# Interface replacements in a nanobody against a four-helix bundle

The target is a four-helix bundle protein from Gemmatimonas.

Target sequence: MQDPANIQAWHRAIELAVRVHRITRSIRRAEAPGLASQLRRAVGSIPTNIAEGVGQPTAADCARFLSYAISSAFEVESHLVLAEKLGLRLPGIGDAIDETRQVRRMTYGLRQHFVRKAADEKAAAKGKEASRPSDLPPPP

Starting nanobody, numbered sequentially along the chain: QVQLVESGGGLVQVGGSLRLSCVVSGSIFSIYVVGWYRQAPGKRREMVADIAHNGFAHYAGSVKGRFTISRDNAKKTSYLQMNNVKPEDTGVYYCRLYAGGGYWGQGTQVTVSS

Folding the sequences together gives this model.
Amino acid sequence: MQDPANIQAWHRAIELAVRVHRITRSIRRAEAPGLASQLRRAVGSIPTNIAEGVGQPTAADCARFLSYAISSAFEVESHLVLAEKLGLRLPGIGDAIDETRQVRRMTYGLRQHFVRKAADEKAAAKGKEASRPSDLPPPP
Amino acid sequence: QVQLVESGGGLVQVGGSLRLSCVVSGSIFSIYVVGWYRQAPGKRREMVADIAHNGFAHYAGSVKGRFTISRDNAKKTSYLQMNNVKPEDTGVYYCRLYAGGGYWGQGTQVTVSS
Repeated sequence: MQDPANIQAWHRAIELAVRVHRITRSIRRAEAPGLASQLRRAVGSIPTNIAEGVGQPTAADCARFLSYAISSAFEVESHLVLAEKLGLRLPGIGDAIDETRQVRRMTYGLRQHFVRKAADEKAAAKGKEASRPSDLPPPP
Repeated sequence: QVQLVESGGGLVQVGGSLRLSCVVSGSIFSIYVVGWYRQAPGKRREMVADIAHNGFAHYAGSVKGRFTISRDNAKKTSYLQMNNVKPEDTGVYYCRLYAGGGYWGQGTQVTVSS
């Protein structure tokens, strides 16, 4: 968590998980079997994948885990929209949907930073390989 | 205590197939990424594939199209289906759970014979 943007993305993902957890307490099992547990699993995965991502040794691995976090955010949104369409009266669900979208967009921006950084790391490694002694032209 | 146990390794002929399993105990499995790594003699351990809670997966280029990673959250298990195996697939295969830096299994040997 060394970069302010990484800290902000993780922090907002944690707060989203708390918000969605509160919403799931109002979901009656008989009315929506399995929905609360699916929501808790998906929303918990967002901050865990952000944390794993920013701790990775390469930018490519960082981007991979952030892609997993983004996928989890789409899943959370899908579950929340389903709950709304099912007519479950869940206070704060509209705000939770909006916040899920904001967390996804923030995480996407962070991912694009690491995608660009991964391309730079690959180019640098290729330059080093090309300049190794075995790649040097023969002496005159 | 989190424990990962790999199984399903063994001897397989070039072009053949093998399925590895990794059973996880002592942890909430369903929210974490699970990965498979391998280590050939004298080489560094390398990532083969990993899979998010919802089935999204990523593969090393050397195995893409030949290997398939999957998971069963109810059984706390990940599978690595290895098809069209090559001699370079020989090594010890390790399962990893990405939970706070990662937990590892003890590994299962895969040997590809010609």

The structures are computed rather than measured, so every effect on binding is a prediction.

## The CDR loops and the target's helical face

The first candidate makes Y98→M in CDR3 of the starting design, our initial reference. Binder Y98 rests against target E52 and F65. Once the replacement is made, the binder is predicted to grip the target more loosely. Methionine reaches the same two residues, which suggests that a flexible chain fits them less well than a flat ring.

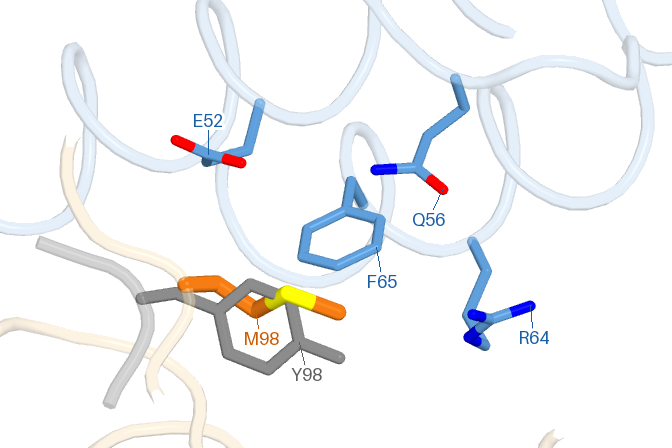
Y98→M beside target E52, Q56, R64 and F65, with the old side chain gray, the new one orange and target residues blue. Dashes in these pictures mark polar contacts in a single prediction; only those that persist from model to model count as bonds in the text.

The next candidate is Y32→H + Y98→L. Binder Y32 lies against target T48, and Y98 against target E52 and F65. Relative to the reference, the pair greatly weakens the predicted association. The binder cannot be placed reliably, so neither replacement can be singled out as the cause.

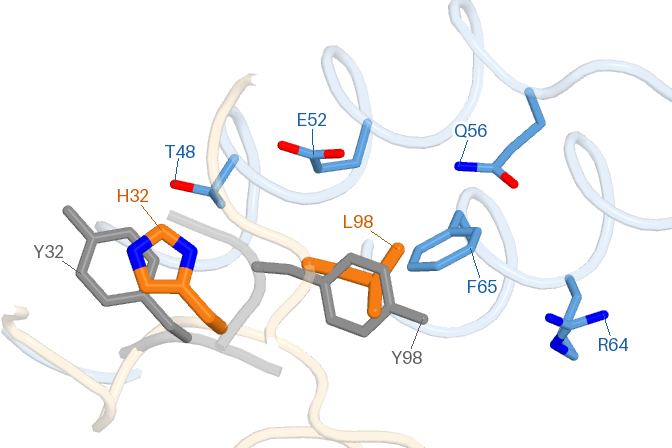
Y32→H + Y98→L with target T48, E52, R64 and F65.

I51→V + H53→K alters CDR2. Binder I51 only grazes target Y68, whereas H53 contacts target R41 and A42 and hydrogen-bonds to target S45, S72 and E75. Swapped into the reference, the pair severely impairs modelled binding. No dependable bound structure emerges. Lysine may be unable to reproduce the histidine ring's hydrogen bonds, although the valine could also contribute.

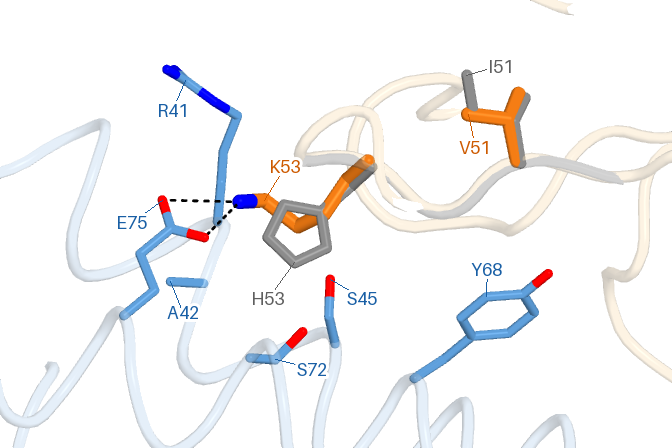
I51→V + H53→K with target R41, S45, Y68, S72 and E75.

## Around target R64, F65 and Y68

In D50→W + A52→L, both original binder residues touch target Y68. D50 also hydrogen-bonds to it and forms a salt bridge with target R64. For predicted binding, the combination is highly detrimental. The new contacts are uncertain, but tryptophan cannot form the salt bridge, and two larger side chains may crowd the tyrosine.

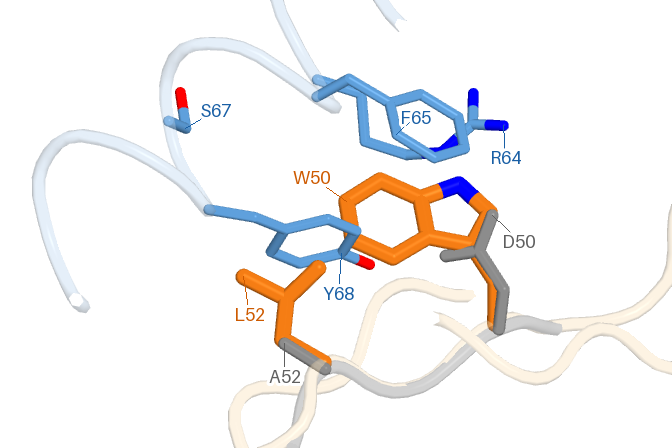
D50→W + A52→L, superimposed on the reference pose, near target R64, F65 and Y68.

V33→M + H58→V changes binder V33, which sits against target F65 and Y68, and binder H58, which meets target R64 and has a backbone hydrogen bond with target Y68. In silico, these replacements should lower affinity sharply. The model settles on no trustworthy arrangement, leaving the cause unresolved.

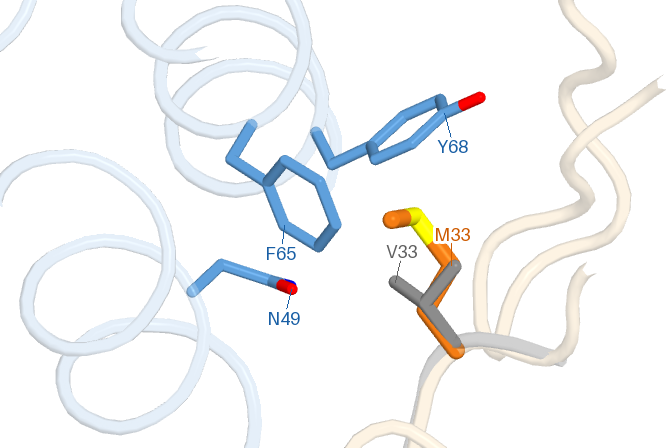
V33→M, overlaid on the reference pose, with target N49, F65 and Y68.

D50→S + G100→R replaces the aspartate paired with target R64 and a glycine whose backbone hydrogen-bonds to target E52. Together they are expected to impair binding greatly. Serine hydrogen-bonds to target R64 and Y68 but offers no charge, R100 finds no steady partner, and binder H58 loses its backbone bond with target Y68. Losses in either loop could be responsible.

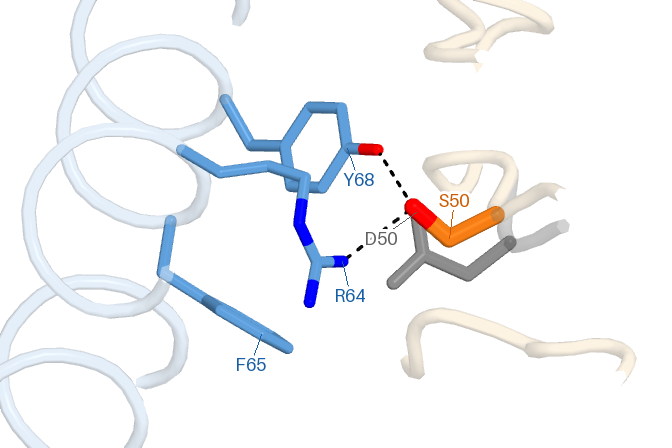
D50→S with target R64, F65 and Y68.

Y98→K puts lysine in place of the ring that meets target E52 and F65. With this replacement, the binder is predicted to hold the target far more loosely than the reference does. Its placement is uncertain. Lysine could in principle pair with target E52, but positive charge alone seems a poor substitute for the ring.

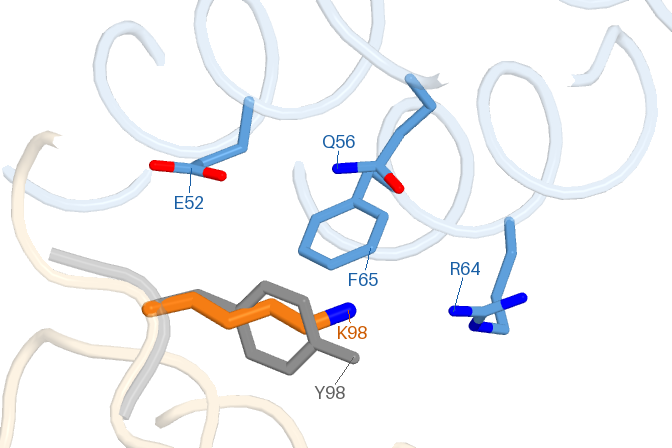
Y98→K, superimposed on the reference pose, near target E52, Q56, R64 and F65.

F56→D changes a CDR2 residue that leans on target Y68 and S71. Relative to the reference, it weakens the computed association drastically. There is no reliable structure to inspect, but exchanging an aromatic surface for a carboxylate, which is costly to remove from water, plausibly suits this spot poorly.

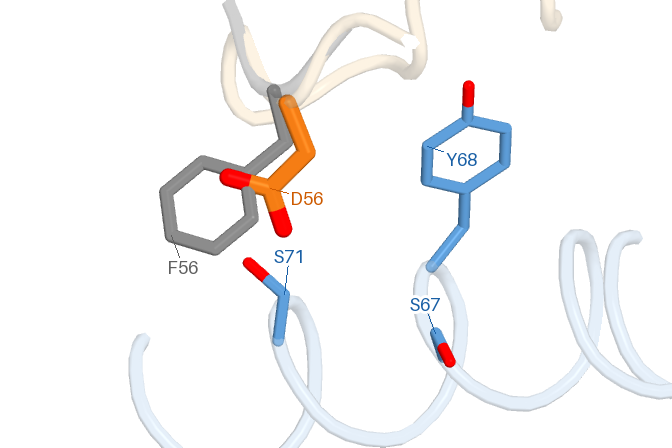
F56→D, overlaid on the reference pose, with target S67, Y68 and S71.

## The target helix from R41 to E52

I31→L exchanges isomers in CDR1, where binder I31 touches target R41 and makes a backbone hydrogen bond with target S45. Swapped into the reference, leucine leaves predicted binding about the same and is not kept. It contacts target R41 and G44 without the hydrogen bond, so the gain and loss may cancel.

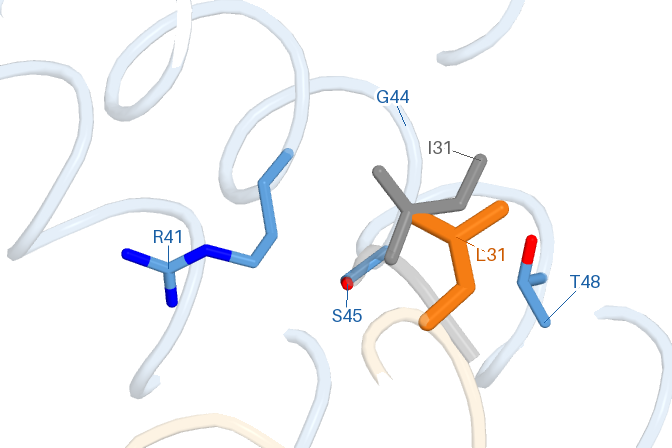
I31→L with target R41, G44, S45 and T48.

G101→Y adds a side chain where the binder's backbone hydrogen-bonds to target E52. For modelled binding, the replacement is detrimental. Tyrosine makes no lasting target contact and the bond disappears, perhaps because the loop needs glycine's small size or flexibility here.

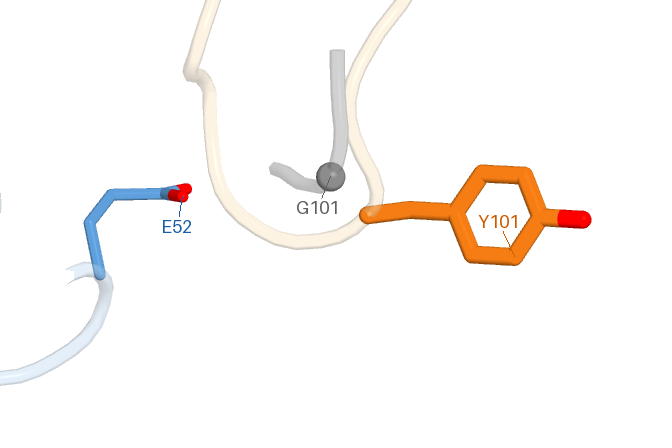
G101→Y with target E52.

Y32→I replaces the binder ring lying against target T48. In silico, it should not appreciably alter affinity, and the reference stands. Isoleucine only brushes target T48, but binder I31 gains contact with target S45, which may compensate.

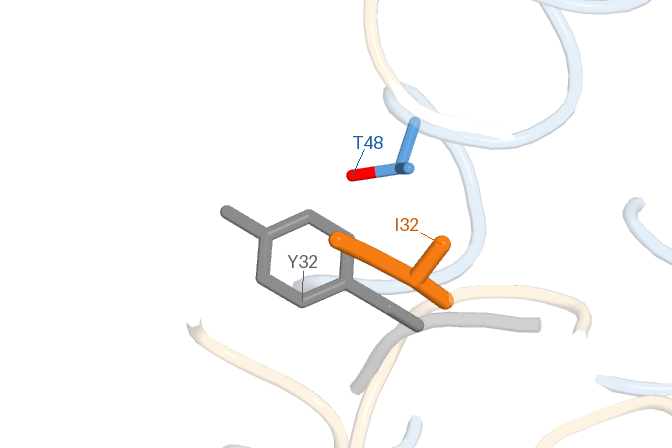
Y32→I with target T48.

## Either side of target F65

V33→L + D50→E lengthens two binder residues: the valine against target F65 and Y68, and the aspartate bonded to target R64 and Y68. The prediction is that binding suffers greatly. Both new residues keep those partners, salt bridge included, and binder I31 gains target G44. However, binder F56 loses contact with target S71, and binder H58 and G100 lose their backbone bonds with target Y68 and E52. The extra length may displace the surrounding loops.

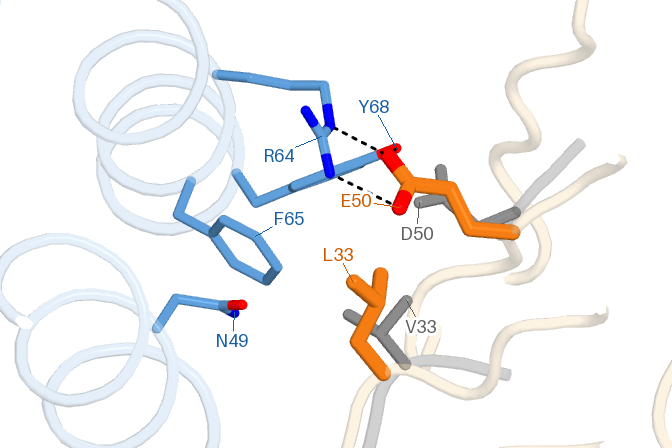
V33→L + D50→E with target N49, R64, F65 and Y68.

Y98→H exchanges the tyrosine against target E52 and F65 for a smaller ring. Once it is made, the binder is predicted to grip the target more tightly, and this candidate becomes the reference. Histidine keeps both contacts and adds a hydrogen bond to target E52. Binder I31 gains target G44, while binder G100 loses its bond to target E52. Given the results with methionine and lysine, a compact polar ring appears to suit this site.

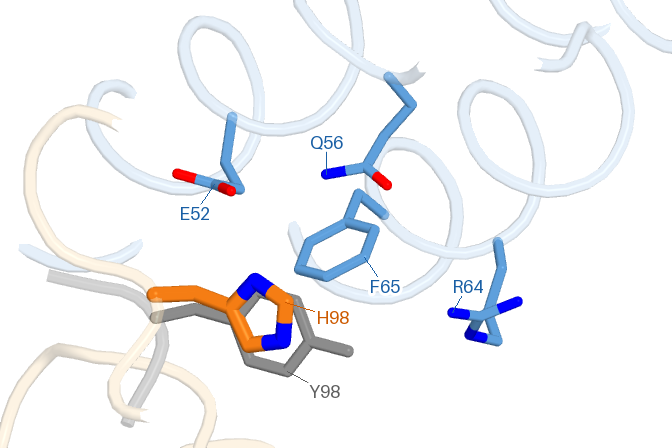
Y98→H with target E52, Q56, R64 and F65.

## Contacts across both target helices

I31→K + G101→H comes next. In the new reference, binder I31 touches target R41, G44 and T48, with backbone bonds to target S45 and T48, while G101 just grazes target E52. Relative to this reference, the pair weakens the predicted association. Lysine retains only target G44 and S45, H101 has no stable contact, and binder H53 loses its bond to target S72. Reduced CDR1 packing or the loss of glycine could explain the decline.

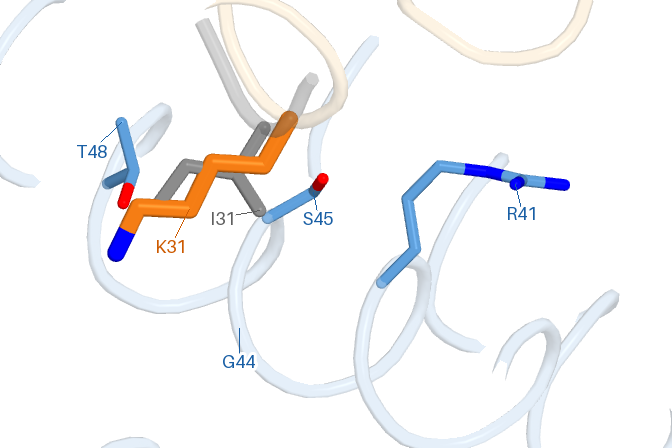
I31→K with target R41, G44, S45 and T48.

F56→N + G100→N replaces the ring against target Y68 and S71 and a glycine that now lightly touches target E52. Swapped into the reference, the pair boosts predicted binding, and both are carried forward. N56 stays against target Y68 and hydrogen-bonds to target S71, while N100 remains in marginal contact. The neutral amide's new bond is a plausible reason, although neither replacement is tested alone.

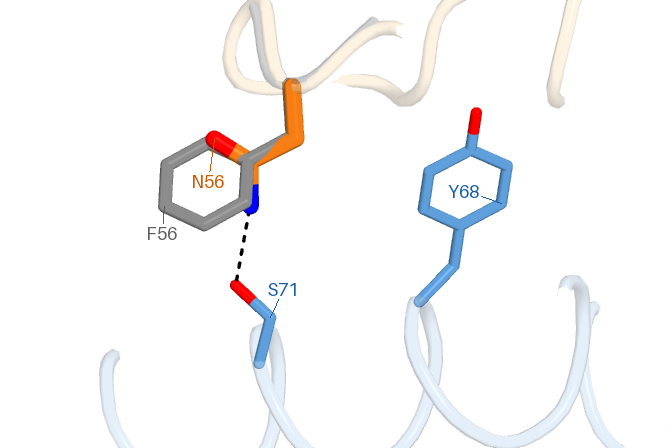
F56→N with target Y68 and S71.

S30→W + H58→V changes binder S30, which contacts target R41, and binder H58, which contacts target R64 and has a backbone bond with target Y68. For computed binding, the pair is detrimental. Valine preserves those contacts and adds packing against target Y68, but tryptophan scarcely meets target R41, and binder H53 loses its bond to target S72. These losses may outweigh the added packing.

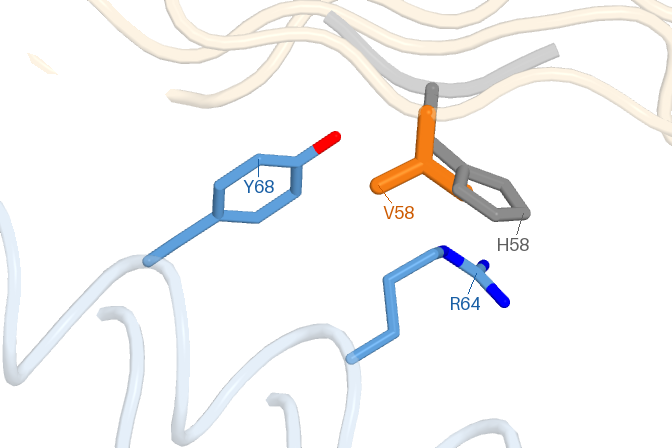
H58→V with target R64 and Y68.

V33→I + A99→R replaces the valine against target F65 and Y68 and an alanine that skims target E52. In silico, the pair should raise affinity, and it joins the reference. Isoleucine additionally reaches target N49, while R99 hardly engages target E52. Binder N100 and G101 gain backbone bonds to that glutamate as H98 loses its hydrogen bond to it. Fuller packing, a shift in CDR3 or both may account for the gain.

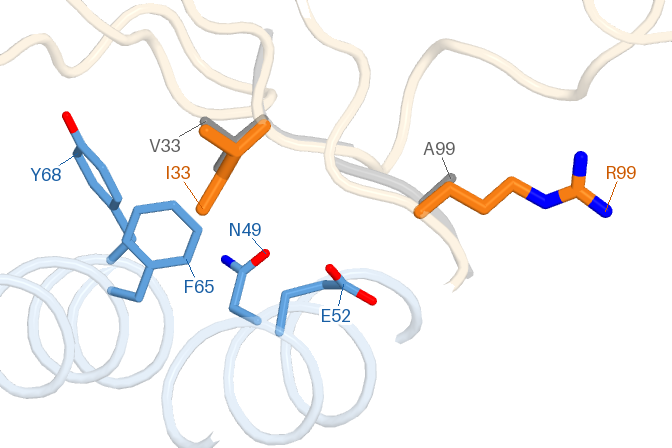
V33→I + A99→R with target N49, E52, F65 and Y68.

## The interface as a whole

The best design carries V33→I + F56→N + Y98→H + A99→R + G100→N. It is predicted to bind far better than the starting design, and its interface is modelled with confidence.

Final sequence: QVQLVESGGGLVQVGGSLRLSCVVSGSIFSIYIVGWYRQAPGKRREMVADIAHNGNAHYAGSVKGRFTISRDNAKKTSYLQMNNVKPEDTGVYYCRLHRNGGYWGQGTQVTVSS

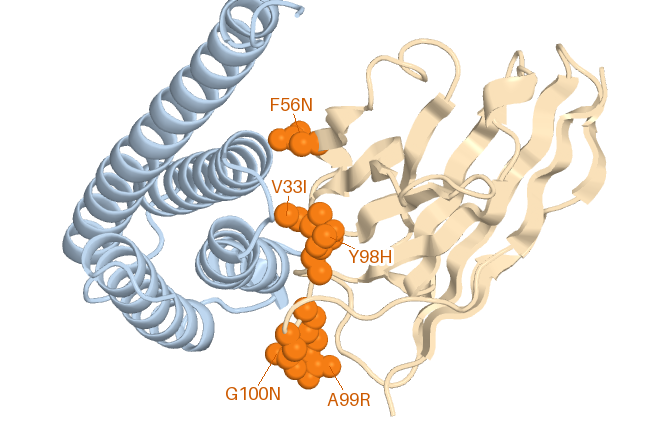
The final complex, with the target pale blue, the binder pale orange and side chains that differ from the start as orange spheres.

The predictions favor a close fit around target F65 and Y68: a β-branched hydrophobic residue at binder position 33, a small residue at 52, and aspartate at 50 to pair with target R64. Binder H53, N54 and N56 supply hydrogen bonds to target S71, S72 and E75, while an aliphatic residue at binder position 31 covers target R41 and G44. Target E52 is best served by histidine at binder position 98 and backbone bonds from 100 and 101, with glycine retained at 101.

The same predictions argue against flexible chains at binder position 98, aspartate at 56 and bulky rings at 101. They also disfavor replacing binder D50 or H53, although that evidence comes only from paired replacements.